Engineer: One glutamate on the target is touched by every CDR loop of the starting nanobody. The target is an HTH-type transcriptional regulator from Bacillales, possibly just one domain of it.

Target sequence: MGSNEESKLEEARQEYIESLSETMEMYGLSPSMGRLYGIMFFHEDPMTLDEMRSRTGMSKTSMSTGVRALSRLKLVHKKWQKGVRKDLYEAEHDQFRSFVEFFAQQWEKEIQINRKALAKTEQNLKRLLEEEDISPETTDRIRKDLEKLKEAKRYYAWLERMVDVFESGKIFDLVSIPEDTE

Starting nanobody: QVQLQESGGGLVQAGGSLRLSCAASGGYDDLRFMGWFRQAPGKEREFVAASRRITGSTYYADSVRGRFTISRDNAKNTVYLEMNSLKPEDTAVYYCAAIEGLFYRYDDEKYYDFWGQGTQVTVSS

This is the structural model for those sequences.
Amino acid sequence: MGSNEESKLEEARQEYIESLSETMEMYGLSPSMGRLYGIMFFHEDPMTLDEMRSRTGMSKTSMSTGVRALSRLKLVHKKWQKGVRKDLYEAEHDQFRSFVEFFAQQWEKEIQINRKALAKTEQNLKRLLEEEDISPETTDRIRKDLEKLKEAKRYYAWLERMVDVFESGKIFDLVSIPEDTE
Amino acid sequence: QVQLQESGGGLVQAGGSLRLSCAASGGYDDLRFMGWFRQAPGKEREFVAASRRITGSTYYADSVRGRFTISRDNAKNTVYLEMNSLKPEDTAVYYCAAIEGLFYRYDDEKYYDFWGQGTQVTVSS
């Protein structure tokens, strides 16, 4: 009786669980991790690792790795519950918080990676300009490259302002959260 | 549990320099910002400087811009404050602090989730 009702409920949820899984795959999660997030999205109570494994069929090692990945992205949180000895996890229920966390984190990482590479490339190009037998044509190419790096610096400075707008919550002053959508 | 431990405070003559350190344990990779506040006797605690953990970008109060430099070493989970051209007005207890939570202002102490015990900096004339 309750088992049949649970099956009907799970079937009704499948379309959105599949779309959430596809969305997470776009951002680098494995297919089973995307499904796990979708299943947790609808689950009312925090889940143990064993419960997550039974619903996804994942190995213990894969589940541990996947939960760490979801936690790093702030899509899943560890919970403490009185009287429960095993670790409990639940999905972040605030999708606006999840949106901000995910994109700000991705942009911060993009900035970190590219500023580091940009600084190294700039150093290398400036070193080439100091070489004794460099031709005027090569000098011109290097200077054009340095101009492109200046533009990239401007882009990453702007992108970091976007991170600030997201992480401060100011984005919701600019693009308000709808109150009611019938 | 993030714990912050400051070091490097002390007595220095006006015009001198001092370097503060703050080591984080128990959750450095979850922090968004680490920074410094200070409180002079009889005054409210004020923002000094902060560093964004991931990008290393730095932010300064106007009163210290150009004189103080904040930096971080992610391999050591440590943030540094190099204070140059010190003035008697810089005399204060300096606190290391860190933000983990979302929807914050990096220059507002109420959004900082973790605090060190403070280290005294005294600048003599």

Where does that glutamate sit?

Analyst: It is E167, on a largely helical surface with the acidic E101, E108, E160 and D164, and a nonpolar patch around V100 and F172. Numbering runs sequentially along each chain, without an antibody scheme. Every structure here is computed, and every verdict rests on predictions rather than measured affinities.

Engineer: The first trial makes R52K and Y59W in the binder's CDR2. What happens?

Analyst: The result is a poorer predicted binder. R52 lies against the target's E108 and forms salt bridges with E108, E160, D164 and E167, while Y59 only grazes E160 and D164. The variant has no reliable placement, and either mutation could be responsible.

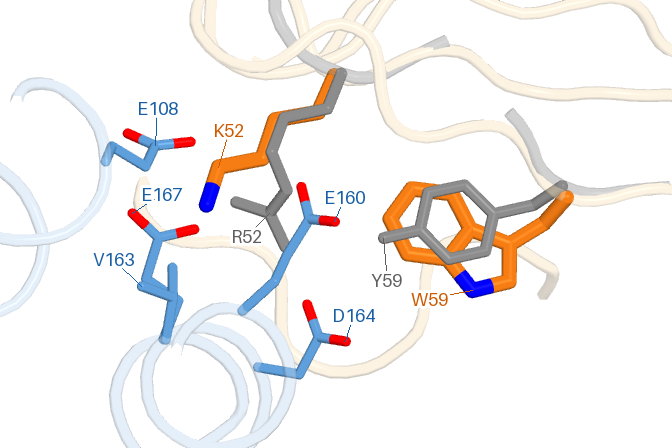
R52K and Y59W laid onto the earlier pose near target E108, E160, D164 and E167, with old side chains gray, new ones orange and target residues blue. The close-ups each come from a single predicted structure, whose polar contacts are dashed; the text follows the consensus of the predictions, so the two can differ.

Engineer: And R52K with D30G, in CDR1?

Analyst: This too is a poorer predicted binder than the start, with an uncertain pose. Glycine cannot keep D30's salt bridge to the target's K74. The mutations aren't separated, but R52K recurs. Lysine keeps the charge, yet its compact tip may not span the acidic cluster as arginine's broad guanidinium does.

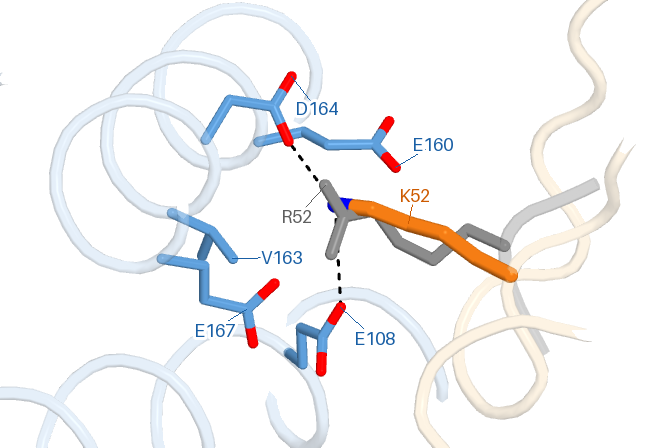
R52K beside target E108, E160, D164 and E167.

Engineer: What about R52Y alone?

Analyst: It makes a poorer predicted binder. Tyrosine can donate a hydrogen bond but cannot form R52's salt bridges, which probably explains why no dependable pose emerges.

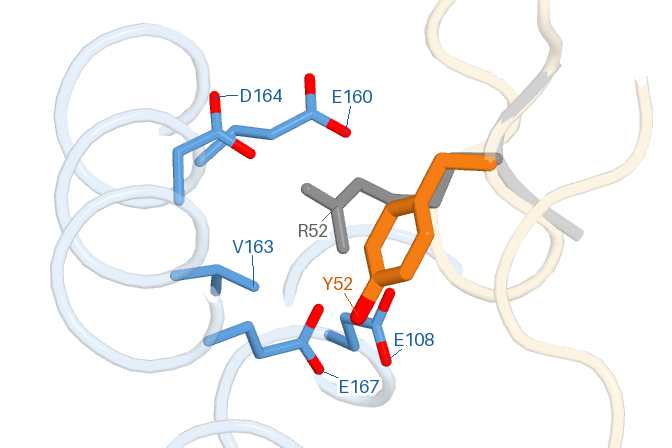
R52Y laid onto the earlier pose, with target E108, E160, D164 and E167.

Engineer: How does S57G, in CDR2, fare?

Analyst: It gives a better predicted binder and becomes the working design. S57 hydrogen-bonds to the target's R115 and E160, whereas glycine only brushes them. However, the binder's Y59 now rests against D164 and hydrogen-bonds to it. Glycine may let the loop settle into a fit worth more than the lost bonds.

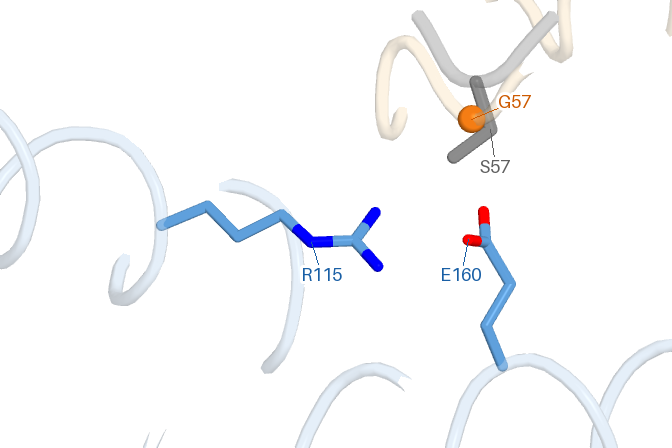
S57G next to target R115 and E160.

Engineer: Next come G101R and Y106K, both in CDR3.

Analyst: Together they yield a better predicted binder, and both enter the working design. Binder position 101 has no lasting target contact before or after. Y106 has none either, but K106 forms a salt bridge with the target's D164. Added positive charge plausibly suits this acidic surface, though neither mutation is tested alone.

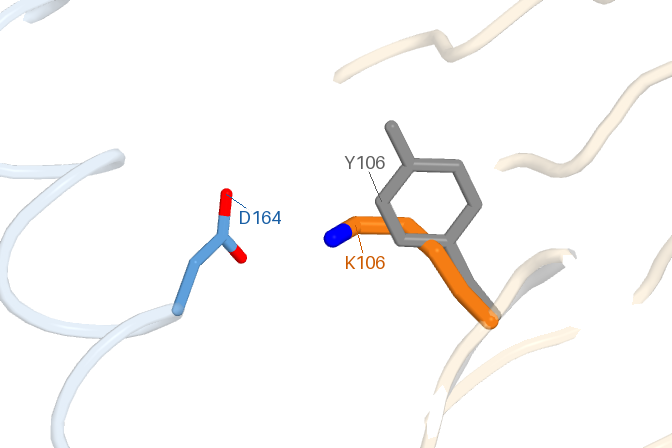
Y106K with target D164.

Engineer: What do I54L in CDR2 and L102V in CDR3 do?

Analyst: They produce a far poorer predicted binder. I54 sits against the target's E108 and Q112, with a backbone hydrogen bond to Q112. L102 nestles among R97, V100, E101 and E167. Both replacements remain hydrophobic, yet the pose becomes uncertain. Shape may matter, since valine is shorter than leucine, but the effects can't be separated.

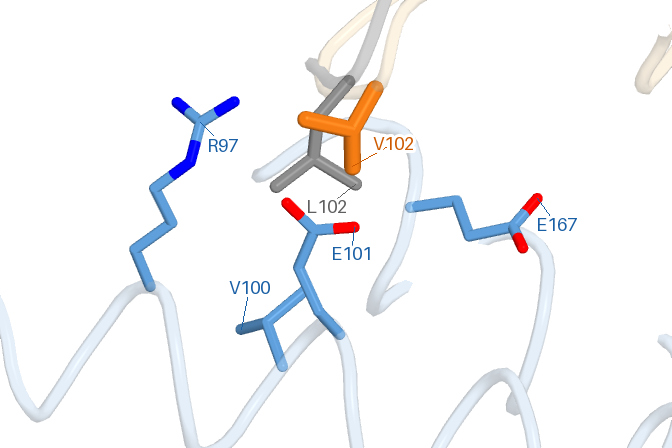
L102V among target R97, V100, E101 and E167.

Engineer: Back at binder position 52, what of R52F?

Analyst: A far poorer predicted binder results, with no trustworthy placement. Phenylalanine offers neither charge nor a hydrogen-bond donor to the carboxylates that R52 bridges. Along with R52Y, this suggests that bulk cannot stand in for arginine's chemistry.

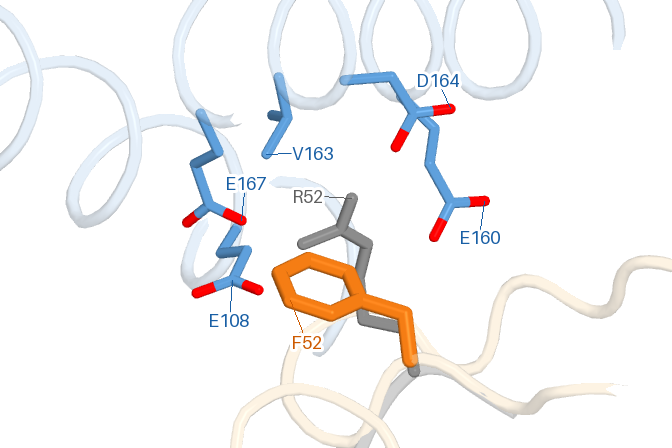
R52F laid onto the earlier pose near target E108, E160, D164 and E167.

Engineer: Suppose the binder takes I54E and L102N.

Analyst: That variant is a far poorer predicted binder, and its pose is unresolved. Glutamate puts negative charge where I54 meets the target's E108, and asparagine puts a polar amide where L102 meets V100. Either could disrupt the interface.

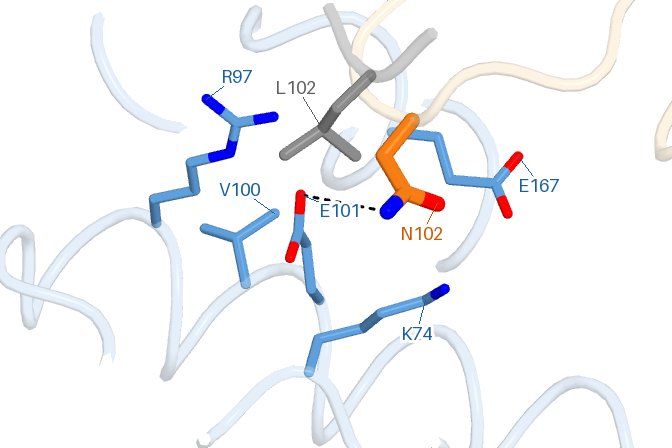
L102N with target K74, R97, V100, E101 and E167.

Engineer: And R32Q, in CDR1?

Analyst: This single mutation gives a far poorer predicted binder. R32 forms salt bridges with the target's E101 and E167. Glutamine is polar but shorter and neutral, and the variant finds no convincing pose, so those charge pairs appear to anchor the loop.

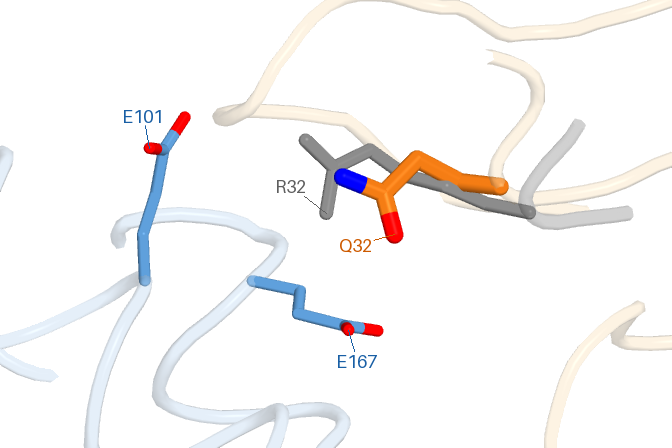
R32Q facing target E101 and E167.

Engineer: What does D30S do in the same loop?

Analyst: It is neither a better nor a poorer predicted binder to any clear degree, and it isn't kept. In the working design, D30 no longer holds its starting salt bridge to the target's K74. Serine makes no stable contact either, so there seems little to lose or gain.

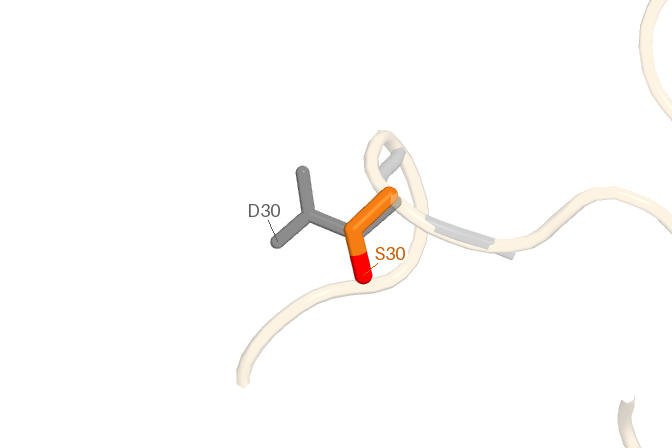
D30S, with no target residue close enough to be drawn.

Engineer: Then T58A in CDR2, with D107N in CDR3?

Analyst: The pair leaves a comparable predicted binder, so the working design stands. Neither binder position engages the target consistently, with the old side chains or the new.

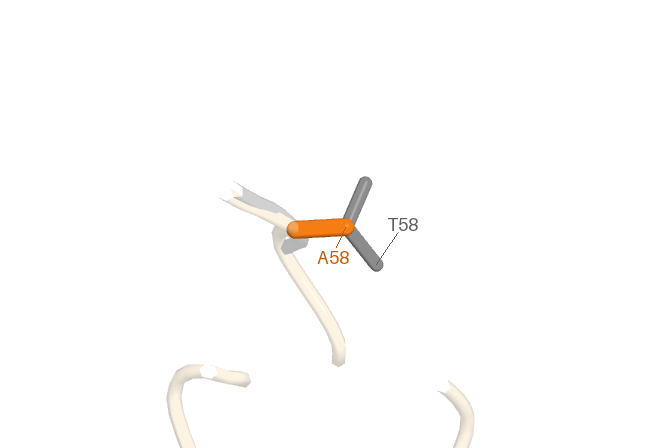
T58A, with no target residue near enough to show.

Engineer: And D107N by itself?

Analyst: Again it is about as good a predicted binder, and it isn't carried forward. Removing a negative charge might seem useful against an acidic target, but neither D107 nor N107 holds a contact. Where a charge sits seems to matter more than the total.

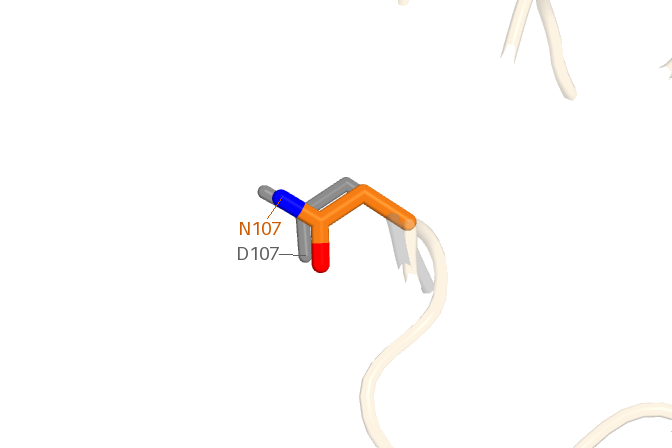
D107N, with no target residue within drawing range.

Engineer: How about I54D alone?

Analyst: That is a far poorer predicted binder, lacking a credible pose. Aspartate replaces I54's nonpolar contact with the target's E108 and Q112 by a carboxylate, which E108 probably repels. The same reasoning fits I54E, though that came with a second mutation.

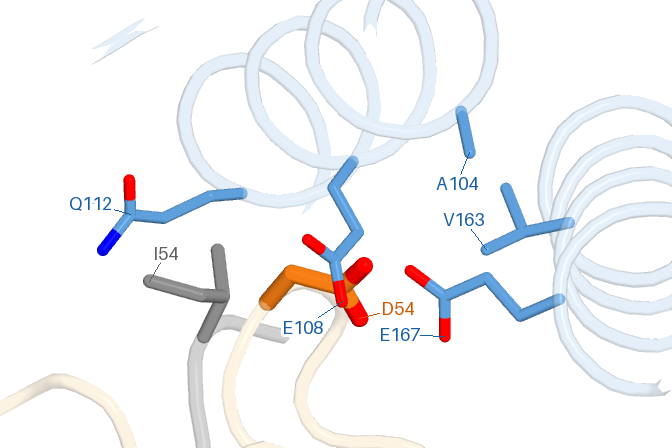
I54D laid onto the earlier pose near target E108, Q112 and E167.

Engineer: The next trial combines F33I in CDR1 with I54A.

Analyst: It delivers a better predicted binder, and both mutations join the working design. F33 only skims the target's D164, and I33 has no persistent contact. A54 still touches E108 but gives up the packing and backbone hydrogen bond with Q112. These losses don't explain the gain, and neither mutation can take the credit alone. A large side chain evidently isn't required at 54.

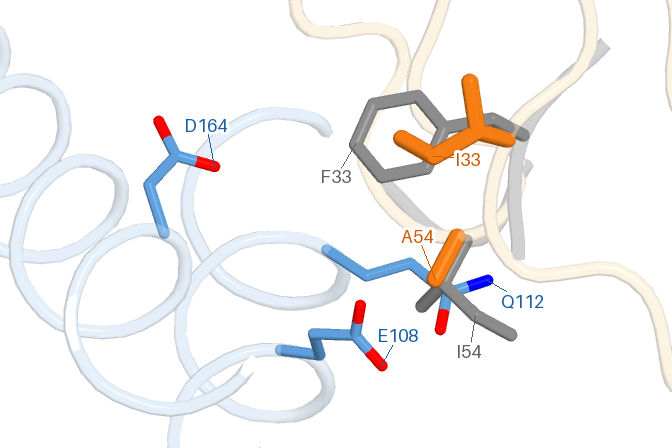
I54A and F33I with target E108, Q112 and D164.

Engineer: What follows from A54V with Y104W, in CDR3?

Analyst: A poorer predicted binder. V54 regains the packing and backbone bond with the target's Q112. Y104 lies against E167 and hydrogen-bonds to it, while W104 stays against it but bonds backbone to backbone. Elsewhere, the binder's R52 loses its packing on E108 and salt bridge to E160, and F103 slips off V100. Those losses may outweigh the recovered contacts.

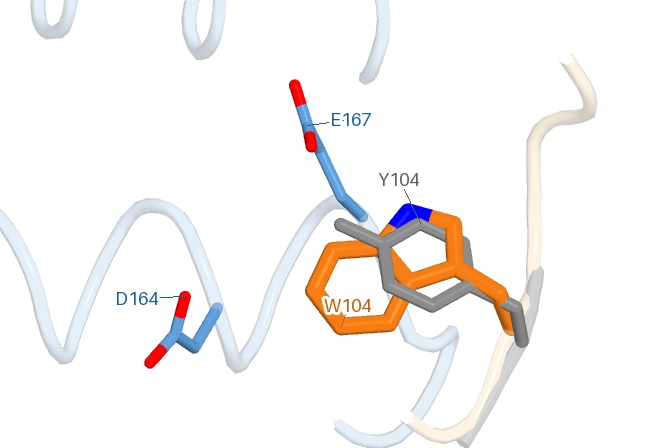
Y104W beside target D164 and E167.

Engineer: And T55S in CDR2 with L102Y?

Analyst: The combination is a far poorer predicted binder, with no well-defined pose. T55 fits against the target's E108, I111 and E160, and hydrogen-bonds to E160. Serine retains the hydroxyl but drops the methyl, while tyrosine may be too large for L102's place among R97, V100, E101 and E167. Either could be the cause.

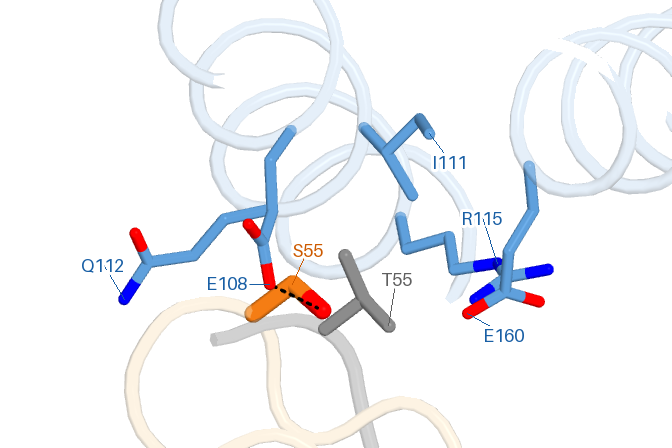
T55S with target E108, I111, Q112, R115 and E160.

Engineer: What does Y104W do on its own?

Analyst: It makes a far poorer predicted binder than the working design. Tryptophan again lies against the target's E167 with a backbone-to-backbone bond replacing Y104's hydrogen bond, and this time the binder's K106 loses its salt bridge to D164. The larger ring, which lacks a hydroxyl, may disturb neighbouring contacts. Since this mutation alone is so costly, the earlier decline need not be due to A54V.

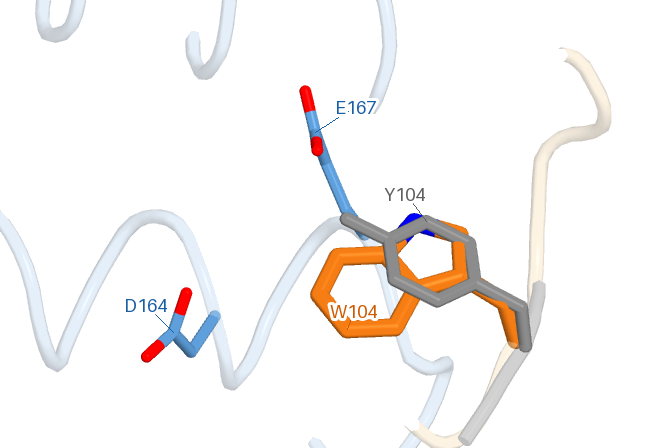
Y104W alone, near target D164 and E167.

Engineer: Which design is best overall?

Analyst: The one carrying F33I, I54A, S57G, G101R and Y106K. It is a far better predicted binder than the start, although its modelled interface is only moderately confident.

Final sequence: QVQLQESGGGLVQAGGSLRLSCAASGGYDDLRIMGWFRQAPGKEREFVAASRRATGGTYYADSVRGRFTISRDNAKNTVYLEMNSLKPEDTAVYYCAAIERLFYRKDDEKYYDFWGQGTQVTVSS

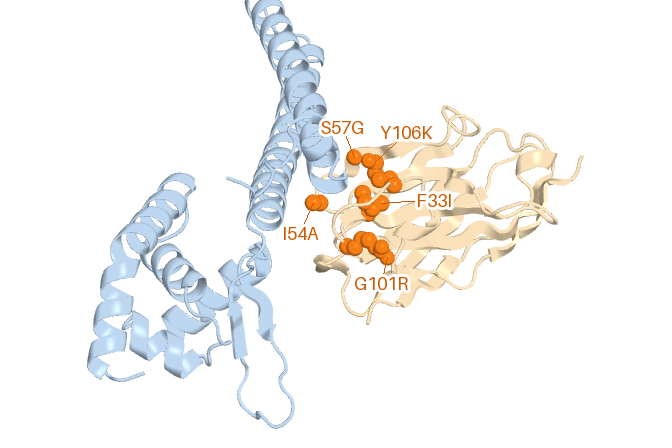
The whole final complex, with the target pale blue, the binder pale orange and side chains that differ from the start as orange spheres.

Engineer: So what does this target want from a binder?

Analyst: The predictions favor well-placed positive charge. That means arginine at binder position 32 for the target's E101 and E167, and arginine at 52 for E108, E160, D164 and E167. Lysine at 106 adds a bridge to D164, though its gain comes together with G101R.

Around these charges, the favored design has Y104 hydrogen-bonding to the target's E167, Y59 to D164 and T55 to E160, with glycine at 57 and a small nonpolar alanine at 54. L102 and F103 cover the patch around V100, with F103 reaching G169 and F172 and bonding through its backbone to E167. Leucine at 102 looks worth keeping, although it is only ever replaced alongside another mutation. The binder's R105 remains close to the like-charged K170, an untested possible weakness.

The predictions argue against glutamine at 32, aromatic residues and probably lysine at 52, acidic residues at 54 and tryptophan at 104. The mutations tried at 30, 58 and 107 in the later working design, where those positions make no lasting contact, bring no clear change.